# Side chains at the interface of a minibinder and UPF0235 protein KDK44_02920

The starting design was an 85-residue minibinder set against UPF0235 protein KDK44_02920 from a Chlamydiia bacterium.

Target sequence: MLRQQAASKKIFGQKYPSFRSTIVIIQVKVIASARENRVVGFDNEVLKVKCTAIAEKGKANAAVIALLADYYGVSKSAITIVRGATSSFKTVNVATTMSL

Starting binder sequence: MIYSAYLFSPNGELPVYEEDDDLKEFKRNVTRRIRENASKYSRIVVERDGKVVFEYRGKKGGPLNKEEILRRLELIFLALKQLEQ

Computed backbone of the complex, before any changes:
């Protein structure tokens, strides 16, 4: 049974739940054989990513994982391609610290 | 659903506060404040219906790095949007 104590946060400081890994789902479009590895940005809720890796089955995946990990400041193990491993359009899970 | 953000400055000044029940407007307003003034803030707290869902602090209590916080907030706003499903 949860007690209501949120009204006191100014007086007691904020009560924070334990922050845990939360999975954020991102749609990614990979532009292979680019001149640089770079996160371009979101366009219509799809994150566009340029990779220098060639467009062979799965060859860009390690580069995409490394690039997203660096971009978001998370470990590579926090980035998982869950759909589209052999497609330029990928569904990616990003584990991040928050409470939901 | 009410989304709230507190943007804290060093030295205990009253935080800047944003609130909105529209996530798109909330994201827009918080993002604008960060883009304009990230160096004035040392800490951000985001709440959903009064419950803290995200906290971020500048290194050693110093100013927020604009690009780092914007990239992290991108994930947070996506997570919040996915909860509205």
């Amino acid at each position: 049974m949860l007690r209501q104590q949120a009204a006191s946060k100014k007086i007691f400081g904020q009560k924070y739940p334990s922050f845990r890994s939360t999975i954020v789902i991102i749609q990614v479009k990979v532009i292979a054989s680019a001149r640089e590895n770079r996160v371009v940005g979101f366009d219509n809720e799809v994150l566009k990513v340029k990779c220098t890796a060639i467009a062979e089955k799965g060859k860009a995946n390690a580069a995409v994982i490394a690039l997203l990990a660096d971009y978001y400041g998370v470990s590579k193990s926090a980035i998982t391609i869950v759909r589209g491993a052999t497609s330029s359009f990928k569904t990616v899970n990003v584990a991040t610290t928050m409470s939901l | 659903m009410i989304y709230s953000a507190y943007l804290f400055s060093p030295n205990g000044e009253l935080p800047v506060y944003e609130e909105d029940d529209d996530l798109k407007e909330f994201k827009r307003n918080v993002t604008r404040r960060i883009r304009e003034n990230a160096s004035k803030y040392s800490r951000i707290v985001v709440e959903r219906d009064g419950k803290v869902v995200f906290e971020y602090r500048g290194k050693k209590g110093g100013p927020l790095n604009k690009e780092e916080i914007l990239r992290r907030l991108e994930l947070i706003f996506l997570a919040l949007k996915q909860l509205e499903q």

Binder helix 2 supplied much of the interface. Its L75, I76, L78 and A79 covered a hydrophobic surface formed by target V24, F42, Y72, V94 and M98, with the polar binder residues R71, E74, K81 and Q82 alongside. Binder strand 4 lay against target Y16 and F19 and made a backbone hydrogen bond from its V53 to target S99.

All structures and changes in binding described here were computed, not measured. Each trial was compared with the parent sequence, the best design up to that point.

## Trial 1: E47G+R71N

For E47G+R71N, the predicted call was that binding went up. Binder position 47 had no steady target contact before or after. N71 kept the arginine's packing and hydrogen bond to the backbone of target Y71, and added a further hydrogen bond to that tyrosine. The pose shifted, and binder E74 now packed against target Y72. A short amide may suit this spot, although neither substitution was tested alone. Both entered the parent sequence.

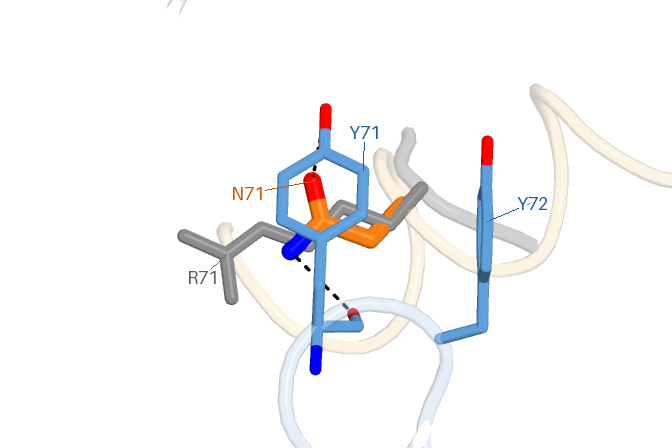
R71N beside target Y71 and Y72, with the old side chain gray, the new one orange and target residues blue. These views use one predicted model apiece and draw its polar contacts as dashes; a bond that most other predictions lack is treated as absent in the text.

## Trial 2: F54W

F54W likely favored complex formation. On binder strand 4, phenylalanine had only grazed target F19 and T97, whereas tryptophan packed against target M98. The larger ring probably reached nonpolar surface that the smaller one missed. Binder R72 also came to rest on target G73. W54 was carried forward.

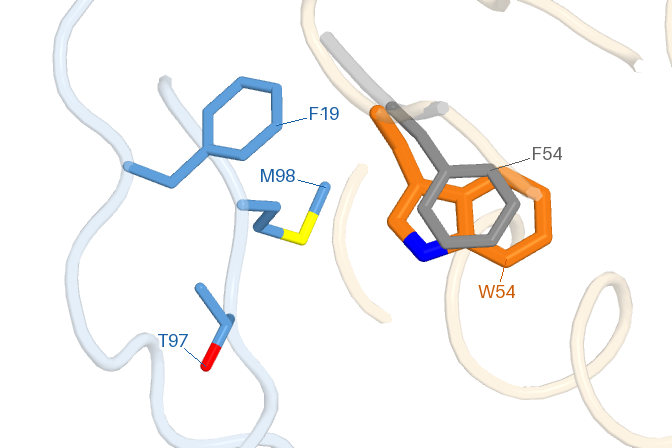
F54W with target F19, T97 and M98.

## Trial 3: E74K

Introducing E74K gave a steep decline in predicted binding. The glutamate in binder helix 2 had packed against target F42 and Y72 and hydrogen-bonded to Y72. Lysine lay against target Y71 and Y72 without that bond, and binder N71 lost its hydrogen bonds too. A carboxylate can accept a hydrogen bond from a tyrosine hydroxyl and a charged lysine cannot, which may explain the damage. E74 stayed.

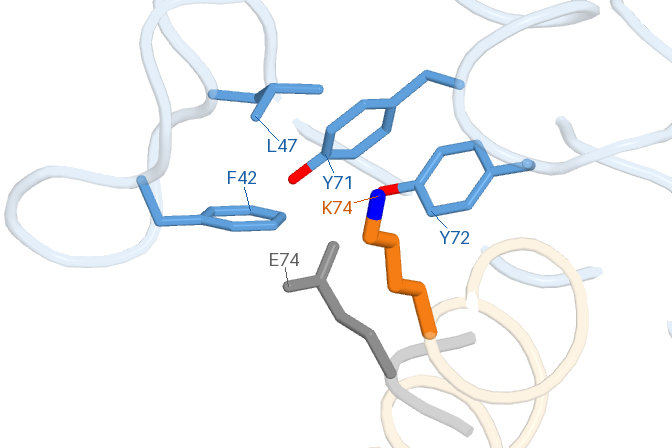
E74K among target F42, L47, Y71 and Y72.

## Trial 4: R72P+L80V

The R72P+L80V variant was predicted to bind the target worse. Binder position 72 moved its packing from target G73 to Y72, while position 80 still only brushed target L100. Farther away, binder Y6, W54 and E55 lost their packing on target F12, M98 and Y16, respectively. Proline lacks a backbone NH and may have distorted helix 2, but valine also suits helices less well than leucine. Neither was kept.

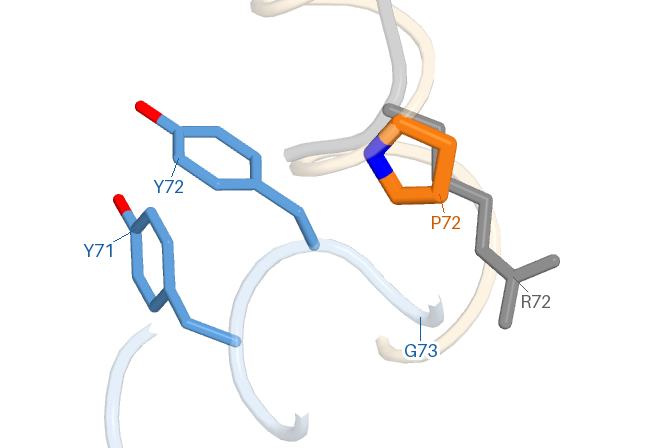
R72P with target Y71, Y72 and G73.

## Trial 5: E68R

E68R made the binder a better partner for the target in the prediction. The glutamate in helix 2 had no steady target contact, and arginine only skimmed target D70 and G73. Binder R72 stopped packing on G73. These contacts explain little, though removing a negative charge near target D70 may have helped. R68 joined the parent sequence.

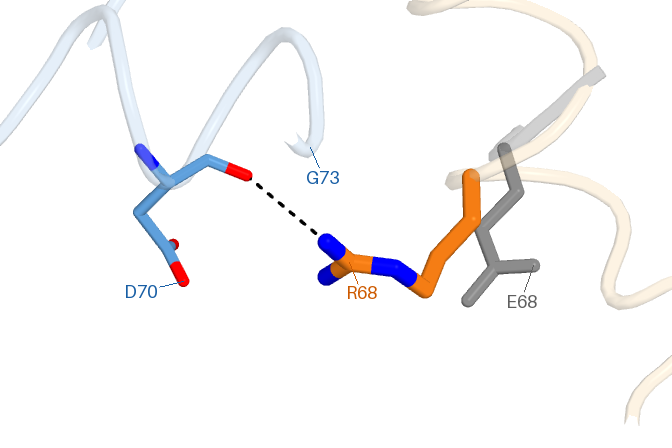
E68R near target D70 and G73.

## Trial 6: I69F+R72K

The computed verdict on I69F+R72K was that binding went down. Binder position 69 made no steady target contact as either residue. K72 kept the arginine's hydrogen bond to the backbone of target G73 and added one to that of Y72, but binder E74 lost its packing on target Y72. An extra hydrogen bond was thus no guarantee of improvement. The pair was dropped.

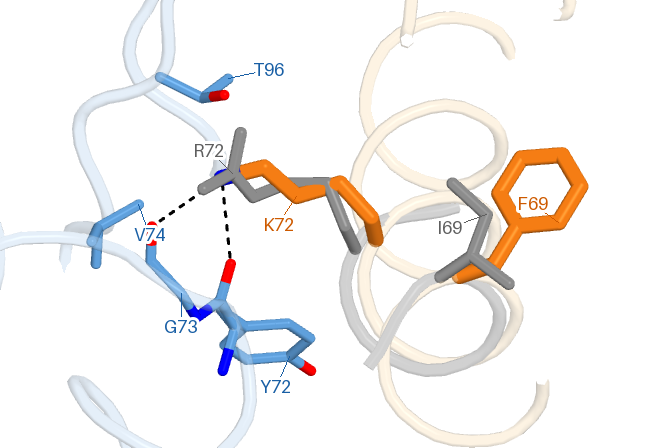
I69F+R72K, shown with target Y72, G73, V74 and T96.

## Trial 7: L78W

L78W likely disfavored complex formation, and strongly. In binder helix 2, leucine had fitted against target V24, I26 and F42. Tryptophan left V24, reached target E45 and hydrogen-bonded to the backbone of target I25. Binder Q82 lost its own bond to that backbone, and binder E74 lost its hold on target Y72. The ring was probably too bulky to fit without displacing its neighbors. L78 remained.

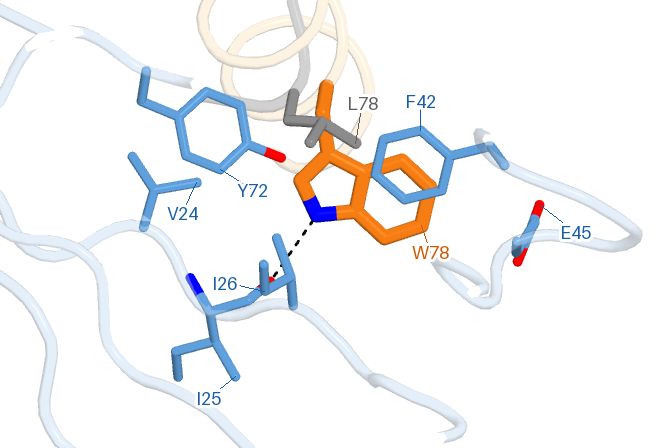
L78W among target V24, I25, I26, F42, E45 and Y72.

## Trial 8: N71W

With N71W came a large drop in predicted binding. Tryptophan still packed against target Y71 but lost the asparagine's hydrogen bonds to it. Binder R72 also lost its bond to the backbone of target G73, and a new salt bridge between binder R68 and target D70 did not compensate. Polar fit seemed to matter more here than aromatic surface, and N71 was retained.

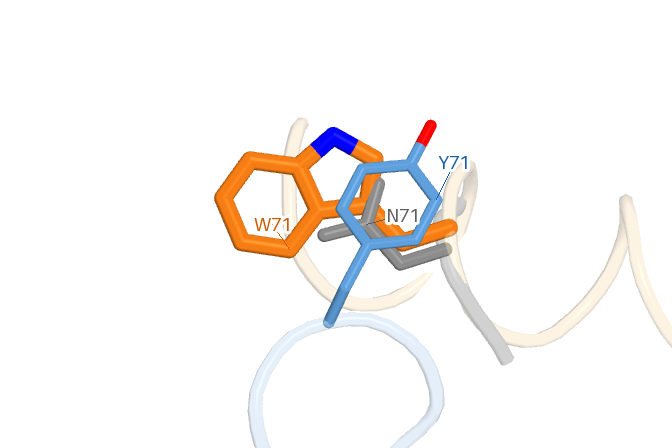
N71W against target Y71.

## Trial 9: L75M

The L75M variant bound the target far worse in the model. Methionine touched the same target residues as leucine: V24, Y72, V94 and T96. Nearby, however, hydrogen bonds from binder R72 to the target G73 backbone and from binder E74 to target Y71 disappeared. Branched leucine may have seated the helix more precisely than flexible methionine could. The parent sequence kept L75.

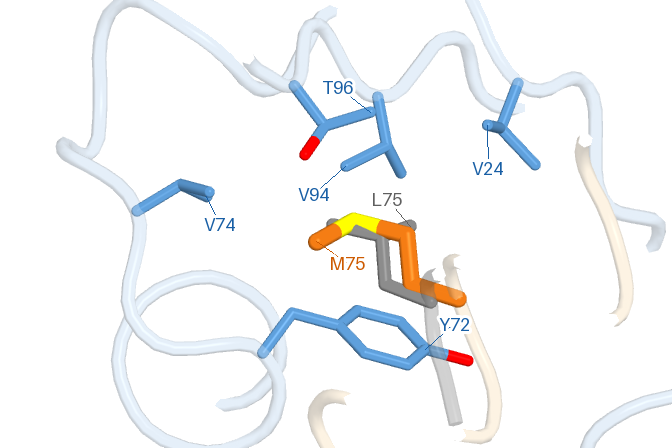
L75M among target V24, Y72, V74, V94 and T96.

## Trial 10: K81L

K81L left the binder's predicted binding about where it was. The lysine, near the end of helix 2, had formed a salt bridge with target E45, while leucine found no steady partner. Elsewhere, binder L14 gained packing on target Q4. The bridge may have contributed little, as is common for ion pairs open to water. The substitution was not adopted.

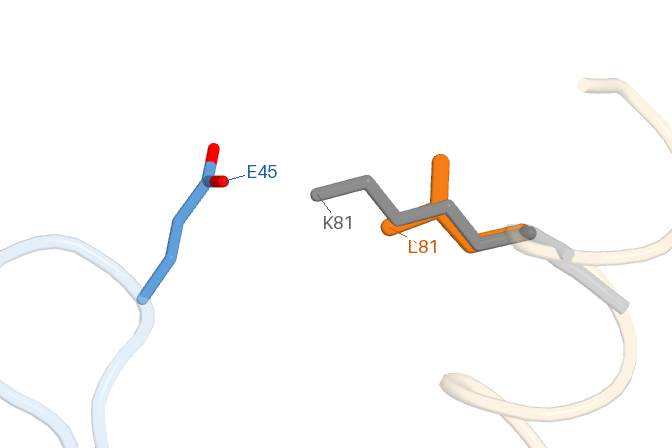
K81L near target E45.

## Trial 11: R72L+Q82L

For R72L+Q82L, the prediction had binding sharply down. Binder R72 and Q82 had hydrogen-bonded to the backbone of target G73 and I25, respectively, and Q82 had also packed against target V24 and I25. Leucine side chains cannot form such bonds. The variant could not be placed on the target with confidence, so its contacts were unknown, and the loss could not be assigned to either substitution. Both were discarded.

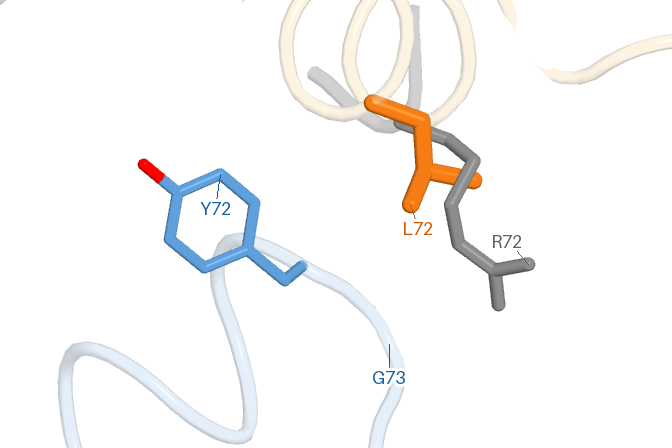
R72L with target Y72 and G73.

## Trial 12: E55Y

E55Y likely left complex formation largely unaffected. On binder strand 4, glutamate had packed against target Y16, and tyrosine reached both Y16 and F19. Binder V52 lost its packing on target F19, however, so one contact may simply have replaced another. E55 stayed.

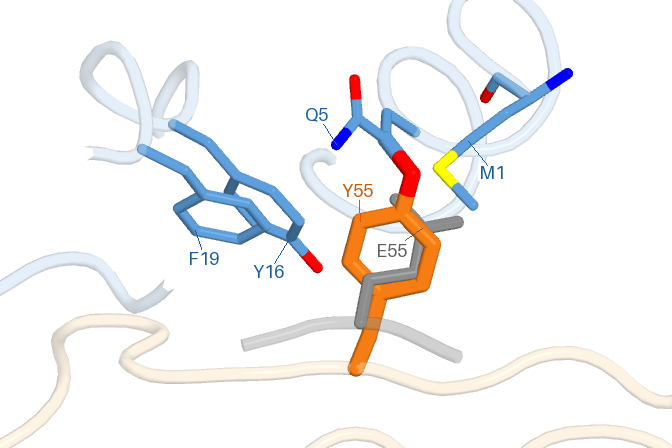
E55Y with target M1, Q5, Y16 and F19.

## Trial 13: K51R

Introducing K51R produced no clear shift in predicted binding. This lysine on binder strand 4 had no steady target contact, and arginine merely grazed target F12. With the charge preserved and little to touch, the exchange probably mattered little. It was not carried forward.

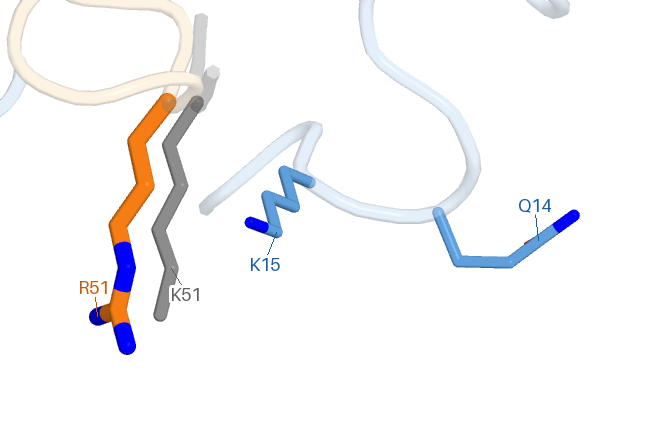
K51R near target Q14 and K15.

## Trial 14: P15L+R68K

The P15L+R68K variant was expected to bind the target about as well as the parent sequence. In a binder loop, L15 made a backbone hydrogen bond to target Q4, which proline had hardly touched. Binder L14 gained packing on target Q4 and S8, and binder V52 on target I11. K68 lost the arginine's faint contacts with target D70 and G73 but kept its charge. Small effects may have canceled, and neither substitution was kept.

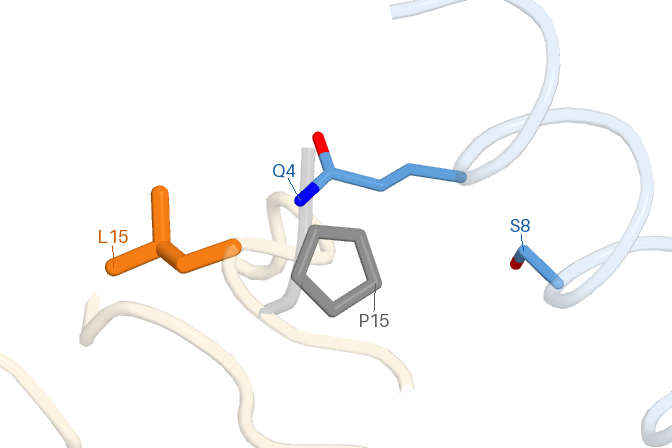
P15L with target Q4 and S8.

## Trial 15: R33H+K81R

With R33H+K81R, the binder was predicted to bind much as before. Position 33, in binder helix 1, had no steady target contact either way, and R81 preserved the salt bridge with target E45. Binder Q82 gained a hydrogen bond to the backbone of target I23, while binder R72 lost its bond to target G73. As with K81L, position 81 appeared tolerant. The parent sequence was unchanged.

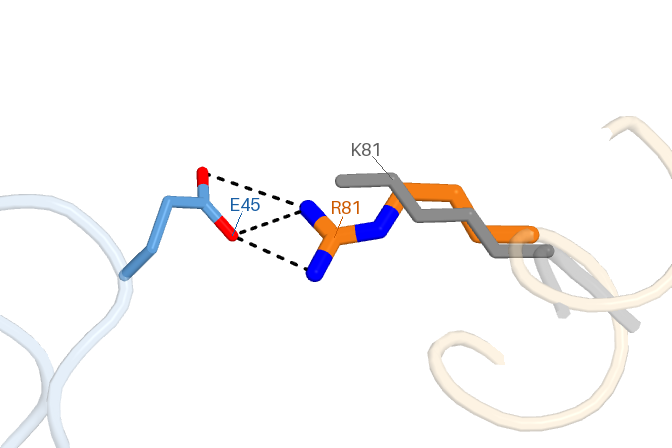
K81R beside target E45.

## Trial 16: N11K+R72K

The computed call for N11K+R72K was that binding stayed flat. Binder loop position 11 made no steady target contact before or after. K72 again hydrogen-bonded to the backbone of target Y72 and G73, and this time packed against both. Lysine therefore seemed acceptable here, hinting that I69F contributed to the decline in trial 6, though it was never isolated. Neither N11K nor R72K was adopted.

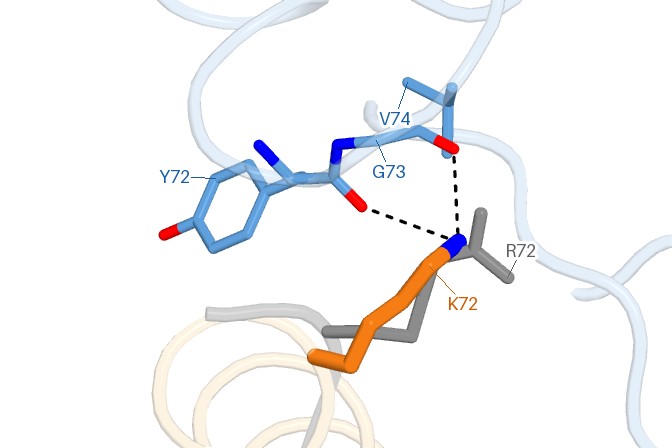
R72K with target Y72, G73 and V74.

## Trial 17: Y17F

Y17F likely made little difference to complex formation. Neither ring, on binder strand 2, touched the target steadily, so the hydroxyl presumably had no role at the interface. Binder R72 gained a hydrogen bond to target T96 without evident benefit. Y17 remained.

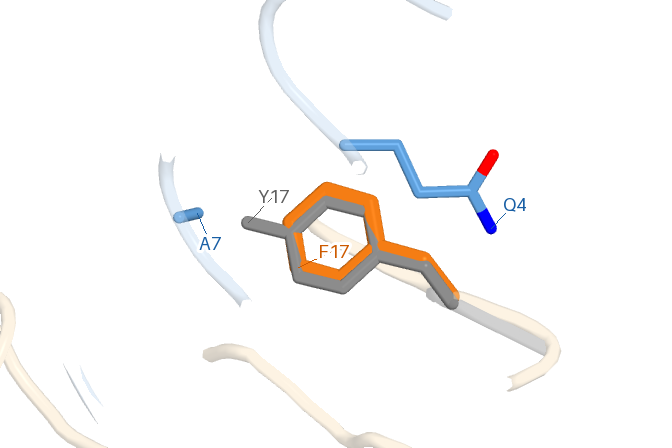
Y17F with target Q4 and A7.

## Trial 18: G62E+L83A

Introducing G62E+L83A improved predicted binding. Binder loop position 62 had no steady target contact as either residue. Near the end of helix 2, A83 packed against target L100 as leucine had, and binder R48 now reached L100 too. The smaller side chain may have made room for that contact, but the pair was only tested together. Both were carried forward.

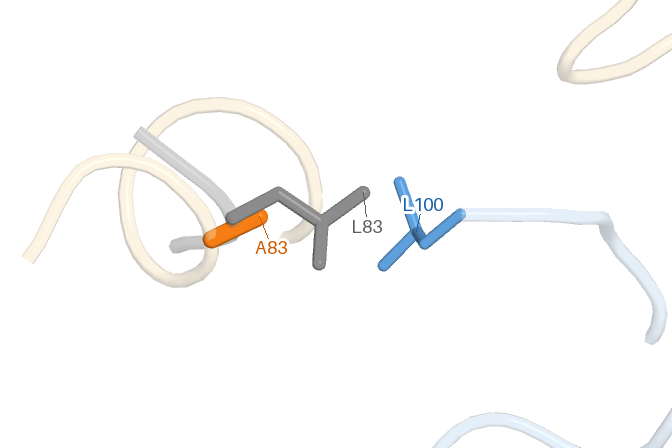
L83A against target L100.

## The final design and what the target asks of a binder

The best design carried E47G+F54W+G62E+E68R+R71N+L83A. It was predicted to bind far better than the starting design, with a confidently modelled interface.

Final binder sequence: MIYSAYLFSPNGELPVYEEDDDLKEFKRNVTRRIRENASKYSRIVVGRDGKVVWEYRGKKGEPLNKERILNRLELIFLALKQAEQ

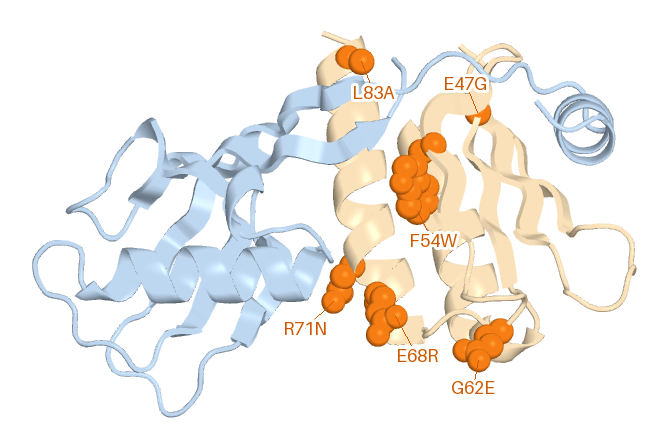
The whole final complex, with the target pale blue, the binder pale orange and side chains that differ from the start as orange spheres.

The predictions favored a closely fitted hydrophobic core on binder helix 2, with L75 and L78 against the target surface around V24, I26, F42 and Y72. On strand 4 they favored a large aromatic side chain, W54, which joined binder I76 and A79 on target M98.

Around that core, they favored polar side chains matched to their partners: binder N71 and E74 for target Y71 and Y72, and, less certainly, binder R72 or K72 and Q82 for exposed target backbone. A positive residue was preferred to glutamate at binder position 68, and alanine was sufficient at 83. Binder positions 17, 51, 55 and 81 tolerated the substitutions tried.

The changes to avoid, by these predictions, were tryptophan at binder positions 71 or 78, lysine at 74, methionine at 75, and the pairs R72P+L80V, I69F+R72K and R72L+Q82L. New contacts counted for little when they came at the expense of the hydrogen bonds around the hydrophobic core.